User: The target is molybdenum cofactor guanylyltransferase from Gammaproteobacteria.

Target sequence: MHDIDAIVLAGGRGRRMQGKDKGLTAFQSKPLIAHVLDRISPQVDSIVISANRHLTDYLDFGYKVITDNRPDFQGPLAGIEACATHCKAEFTLIVSCDTPLLPLNLAEKLKTTLKEQQCTASFADDGERQHYLCALVKTSSLSSVCGYLNGNQRSVKGWLTLLDARTTRFADSADAFRNINQASDT

Starting minibinder sequence: MDEIEKLFEAMNELLRMMIREFEPREENPEAKKMIRLLLELFVEVQKARRAYRRWRYRKNGGGIN

Co-folded model of the target and the binder:
């Protein structure tokens, strides 16, 4: 028991990847999202998948699939908003589907930052980049997403800034947080 | 697979077929609502299937694994 629920963001426009969602694109003989699910499932109590297309393909991974409540794909925060009522643990981990090599201590290190710095949100910093979609938030903070989106703001960085989020450093870990976008990345 | 497991599998397949039928119409508000209801129903079917497996396991002596 970790006291952490996870949101895995699979959904964007599926047609940009030759008619396939990015999360369903093969990486090392499995869909990208499958790698992410394998890495985070031991770290959390539950997982929901945020997706808007290819819904039955995502259902095949064995987790709840939640579609956006808002029309016309309004970015990753719309997916987070839709998933919020399904997150009941004290903390919610938010990851994207395109970081298949995530550290196996990701959630633990992020949670330590929240407790030590008495903050409501943290996201990963690998020493080269900040990864706003490798984040842990207090679940109570998810209620602020609706107002943020209603104010016509969509930036995940902006939302995390509103929460006064702190970084969690993963030293020398740029490879673990690498987004897989190219065949040469295999 | 026992007969109850076969029935759960058939329910899963019917629900997938219904979701696929509505998915191209997702921009229609009624279809979007239907898809959400079908996804919720799919979750409940999985809960029932797990409950059946636990009942079967206990009835068969609690399993040695």
């Amino acid at each position: 028991m970790h006291d952490i629920d996870a949101i895995v963001l699979a959904g964007g426009r599926g047609r940009r990847m030759q008619g396939k969602d990015k999360g369903l694109t093969a990486f090392q003989s499995k869909p990208l999202i499958a790698h992410v699910l394998d890495r985070i499932s031991p770290q959390v109590d539950s997982i929901v998948i945020s997706a808007n297309r290819h819904l039955t393909d995502y259902l095949d991974f064995g987790y709840k699939v939640i579609t956006d409540n808002r029309p016309d794909f309004q970015g990753p925060l719309a997916g987070i908003e839709a998933c919020a009522t399904h997150c009941k643990a004290e903390f919610t981990l938010i990851v994207s589907c395109d970081t298949p090599l995530l550290p196996l201590n990701l959630a633990e290190k992020l949670k330590t930052t929240l407790k030590e710095q008495q903050c409501t949100a943290s996201f990963a910093d690998d020493g080269e980049r900040q990864h706003y979609l490798c984040a842990l938030v207090k679940t109570s903070s998810l209620s602020s997403v609706c107002g943020y989106l209603n104010g016509n703001q969509r930036s995940v960085k902006g939302w995390l800034t509103l929460l006064d989020a702190r970084t969690t450093r993963f030293a020398d870990s740029a490879d673990a947080f690498r987004n897989i976008n190219q065949a040469s990345d295999t | 697979m026992d007969e109850i497991e076969k029935l759960f599998e058939a329910m899963n397949e019917l629900l997938r077929m219904m979701i696929r039928e509505f998915e191209p119409r997702e921009e229609n508000p009624e279809a979007k609502k239907m898809i959400r209801l079908l996804l919720e129903l799919f979750v409940e079917v999985q809960k029932a299937r797990r409950a059946y497996r636990r009942w079967r396991y206990r009835k068969n002596g609690g399993g040695i694994n």

Model: All the structures and binding outcomes discussed here are computed predictions, not measurements.

User: Gain, loss or no change from I to M at binder position 19?

Model: A large predicted loss. In the starting design, our reference, I19 on helix 1 rests against target L55 and T56. With methionine, the binder has no reliable placement.

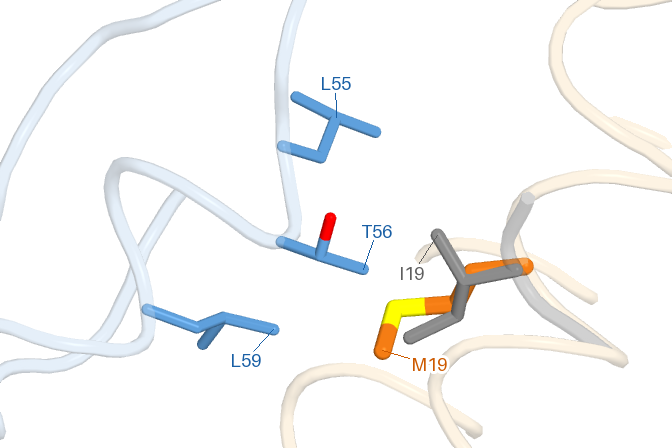
I to M at position 19, with the old side chain gray, the new one orange, and target L55, T56 and L59 blue. The close-ups each come from a single predicted structure, whose polar contacts are dashed; the discussion ignores those that don't recur across predictions.

User: Does binding get worse or better with I to F at position 19?

Model: Far worse, the prediction says, and again no dependable complex emerges. Both replacements are hydrophobic, so the surface at target L55 and T56 may need isoleucine's compact, branched shape.

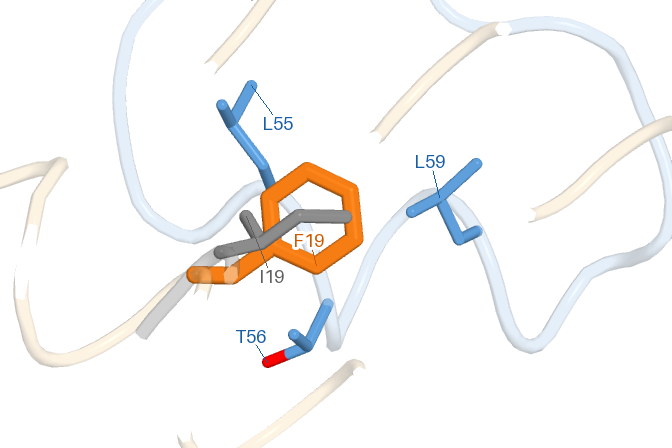
I to F at position 19, beside target L55, T56 and L59.

User: After K to F at position 32, does the binder bind more or less avidly?

Model: Apparently neither; predicted binding is about level. On helix 2, K32 hydrogen-bonds to the target's D68 backbone and touches its N69. Phenylalanine finds no lasting partner, but binder I35 now meets target L55, perhaps compensating.

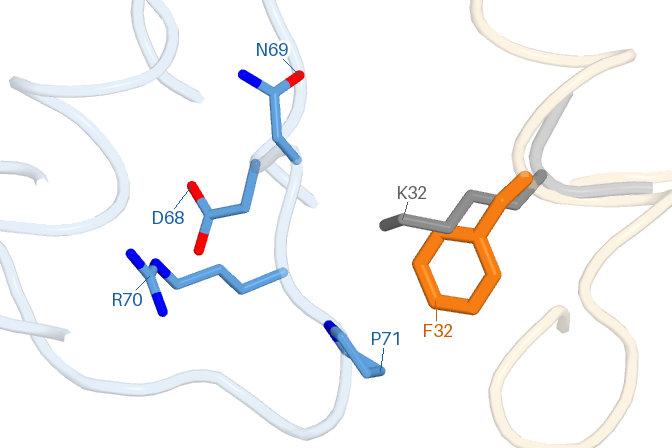
K to F at position 32, near target D68, N69, R70 and P71.

User: Gain, loss or no change from E to D at position 23?

Model: A large computed loss. E23 on helix 1 lies against target R53 and L55 and hydrogen-bonds to the backbone of target H54. Aspartate leaves the binder's placement uncertain. It keeps the charge but is shorter, so reach probably matters.

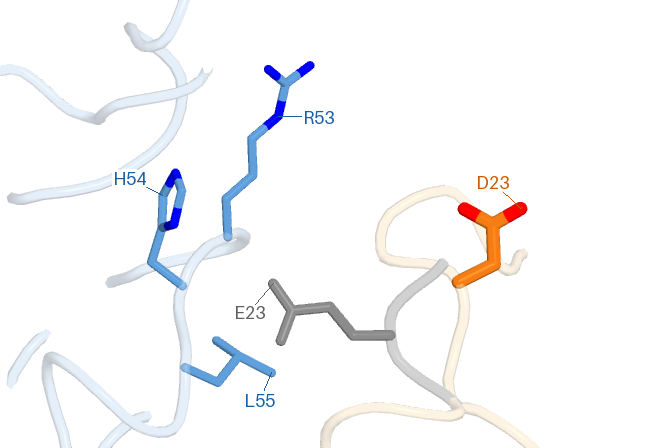
E to D at position 23, with target R53, H54 and L55.

User: Is binding worse or better with V to F at position 43?

Model: Better, as modelled, and this variant becomes the reference. Both side chains touch target K64, but binder E40 now forms a salt bridge with it. The broad ring may steady the lysine for that pairing.

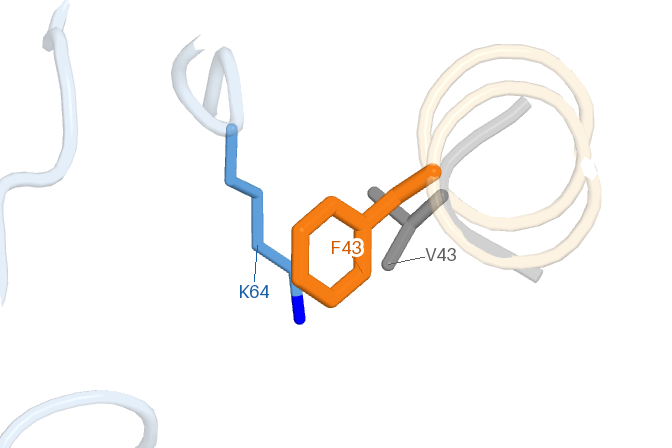
V to F at position 43, beside target K64.

User: After R to K at position 36, is binding more or less avid?

Model: More avid, by prediction, so the change is kept. Arginine only grazes target T67, D68 and N69. Lysine hydrogen-bonds to T67, including its backbone, and to N69, suggesting that its smaller charged tip fits this target loop better.

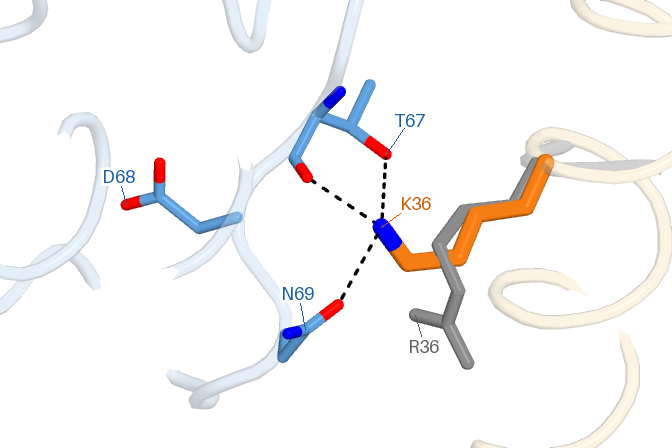
R to K at position 36, with target T67, D68 and N69.

User: Gain, loss or no change from L to M at position 39?

Model: A predicted loss, so the reference stands. Leucine touches target L59 and V65, and methionine adds L55 and T67. Binder F43 and Q46 gain contacts too, but I19 loses target L55, and E23 loses target R53 and H54. The cost to helix 1 may outweigh the gains.

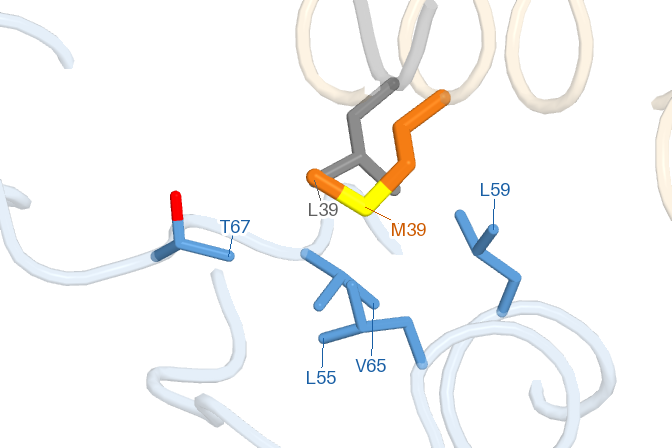
L to M at position 39, among target L55, L59, V65 and T67.

User: Does I to T at position 35 make binding worse or better?

Model: Most likely neither, according to the prediction. Isoleucine just brushes target L55 and T67, and threonine only L55, so little seems at stake. Binder L39 picks up target L55, but the reference stays.

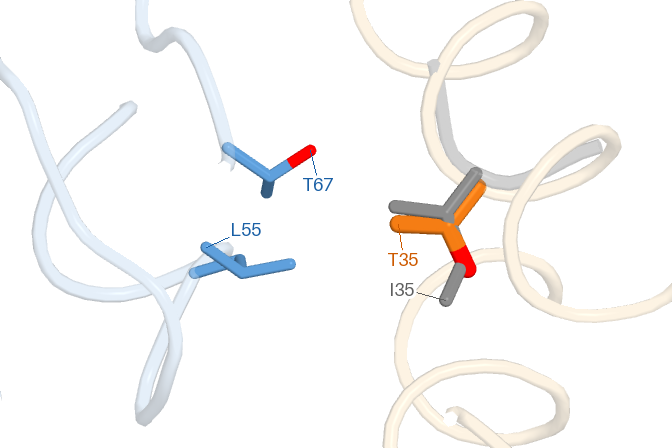
I to T at position 35, near target L55 and T67.

User: After K to T at position 36 and E to D at position 40, is binding more or less avid?

Model: Much less avid, as computed. Binder D40 keeps the salt bridge to target K64, while T36 loses lysine's hydrogen bonds to target T67 and N69. Those bonds are a plausible cause, though neither change is tested alone.

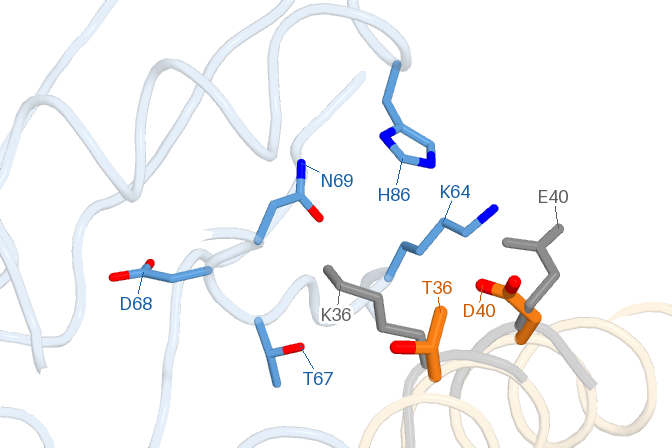
K to T at position 36 and E to D at position 40, with target K64, T67, D68 and N69.

User: Gain, loss or no change from E to Q at position 26?

Model: A predicted gain, giving a new reference. In the binder's loop, glutamate has no stable partner, whereas glutamine hydrogen-bonds to the backbone of target N52, perhaps because its amide can act as a donor. Binder E27 also meets target D72, and binder L39 meets target L55.

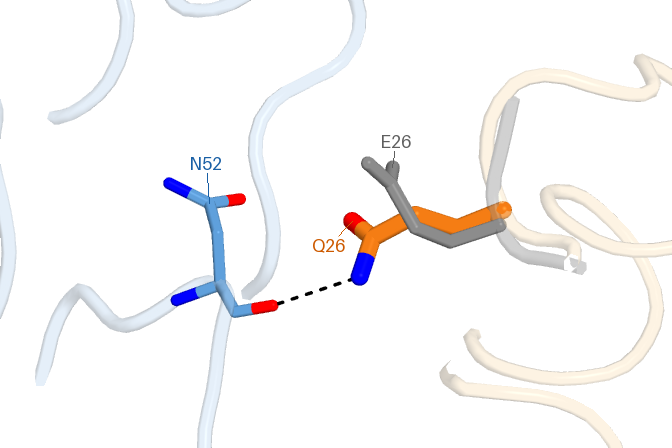
E to Q at position 26, beside target N52.

User: Is binding worse or better with R to K at position 25?

Model: Neither is expected, and R25 stays. Neither residue engages the target consistently from this loop position. Binder E27 loses its contacts with target D72, apparently at little cost.

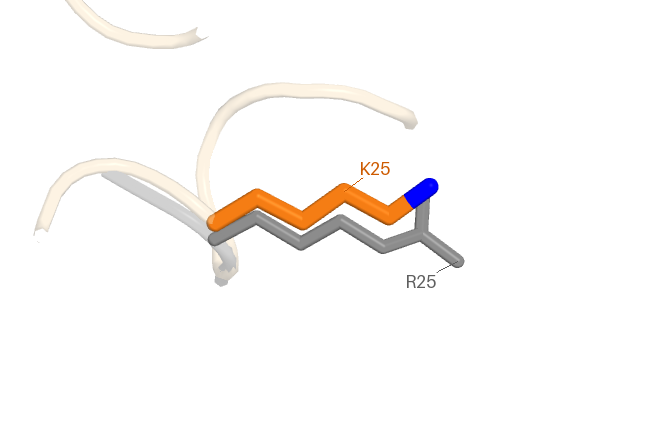
R to K at position 25, with no target residue near enough to draw.

User: After F to M at position 43, does the binder hold more or less avidly?

Model: Modelled binding looks about the same, so F43 remains. Methionine keeps the contact with target K64 and adds target Y63, suggesting that a large nonpolar side chain suffices without a ring.

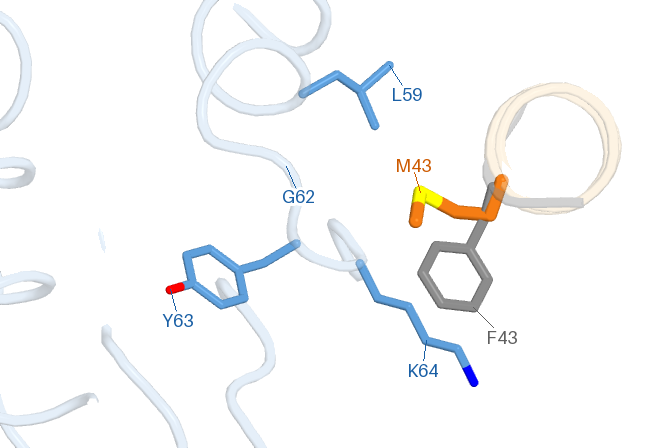
F to M at position 43, with target L59, G62, Y63 and K64.

User: Gain, loss or no change from F to V at position 42?

Model: Essentially no change is predicted, and the reference holds. Valine still reaches target L59, although binder L39 loses target L55. Bulk appears dispensable here.

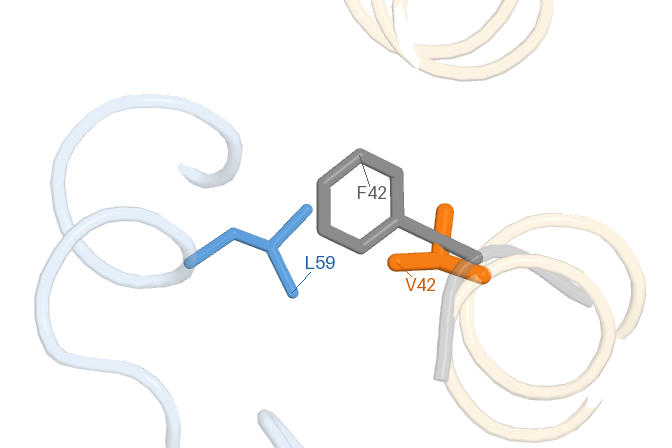
F to V at position 42, beside target L59.

User: Does binding get worse or better with I to L at position 35 plus L to M at position 39?

Model: Better, by prediction, and both enter the reference. L35 settles against target L55, which isoleucine only skimmed, and M39 adds target T67 to leucine's contacts. Binder F43 gains target G62, and Q46 bonds to the target's L59 backbone, while I19 loses target L55 and E27 loses target D72. Unlike in the earlier M39 variant, binder E23 keeps its contacts. The binder now carries both L35 and Q26, so what makes the difference is uncertain.

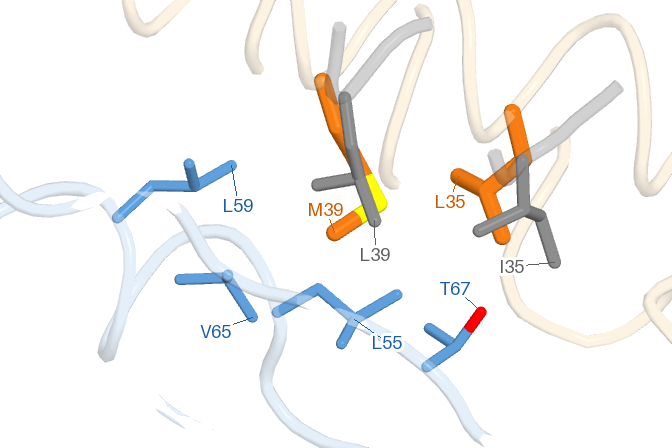
I to L at position 35 and L to M at position 39, among target L55, L59, V65 and T67.

User: After F to E at position 42, is binding more or less avid?

Model: Far less avid, the prediction suggests. Glutamate still touches target L59 but brings a negative charge near target D60. Since valine is tolerated, repulsion and poor hydrophobic matching are likelier causes than size.

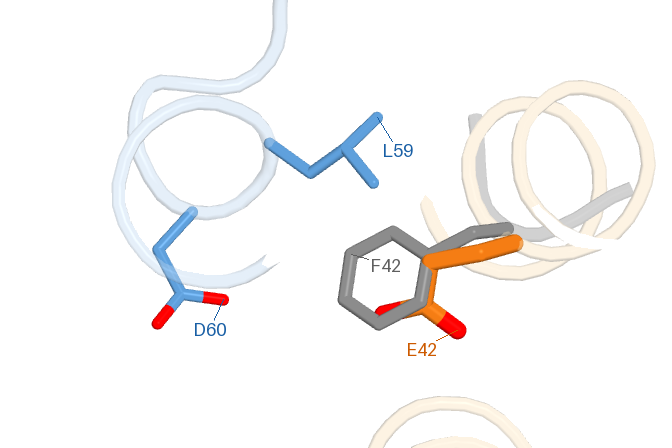
F to E at position 42, beside target L59 and D60.

User: Gain, loss or no change from Q to E at position 26?

Model: A computed loss. The hydrogen bond to the target's N52 backbone disappears, supporting a role for the amide. Binder E23 also loses target R53 and its bond to the backbone of target L55.

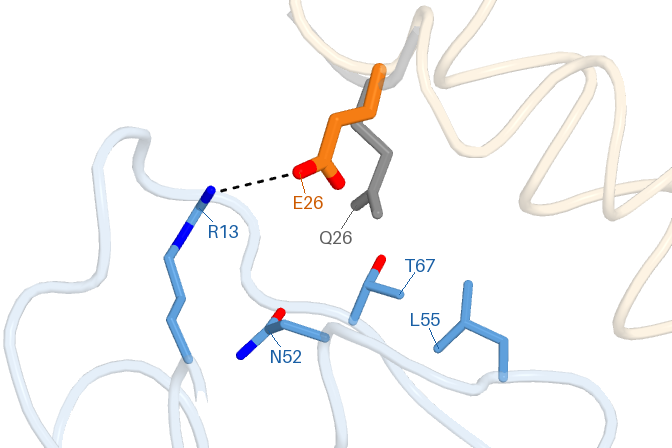
Q to E at position 26, with target R13, N52, L55 and T67.

User: Is binding worse or better with M to K at position 39?

Model: Worse, as modelled. Lysine retains target L59 and hydrogen-bonds to the target's V65 backbone, but gives up packing against its L55, V65 and T67. Binder K36 also loses its bond to target N69. A charge probably suits this largely nonpolar patch poorly.

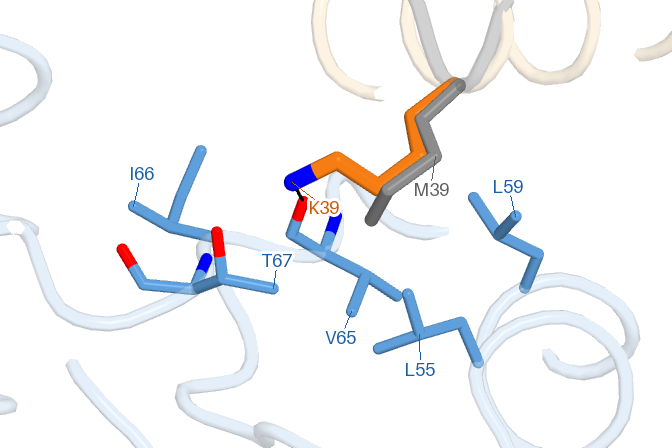
M to K at position 39, among target L55, L59, V65, I66 and T67.

User: Which design is best overall?

Model: The reference carrying Q26, L35, K36, M39 and F43. It is predicted to bind far better than the starting design, with a confidently modelled interface.

Its sequence: MDEIEKLFEAMNELLRMMIREFEPRQENPEAKKMLKLLMELFFEVQKARRAYRRWRYRKNGGGIN

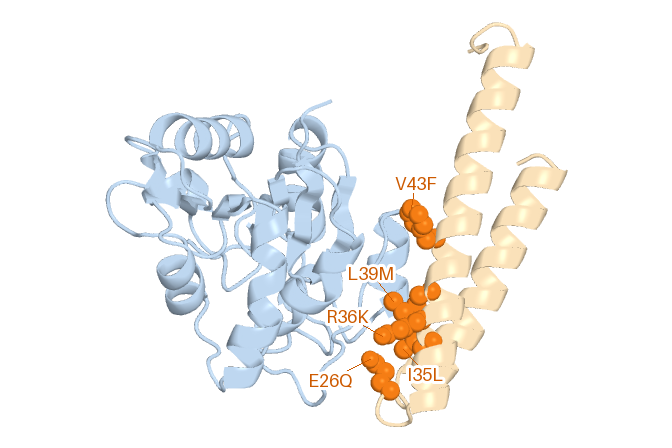
The whole final complex, with the target pale blue, the binder pale orange, and side chains differing from the start as orange spheres.

User: What does this target want from a binder?

Model: The predictions favor nonpolar side chains over target L55, T56, L59 and V65: isoleucine at binder position 19, leucine at 35 together with methionine at 39, and phenylalanine or valine at 42. Position 43 suits phenylalanine or methionine against target K64.

Around that patch, they favor polar groups that reach the target's loops: glutamate at 23 for the H54 backbone, glutamine at 26 for the N52 backbone, and lysine at 36 for N69. Binder R16 keeps a salt bridge to target D60, though no variant tests it.

They disfavor methionine or phenylalanine at 19, a shorter acid at 23, glutamate at 26 or 42, lysine at 39, and threonine at 36 combined with aspartate at 40. Extra contacts on helix 2 do not appear worth loosening the hold of helix 1.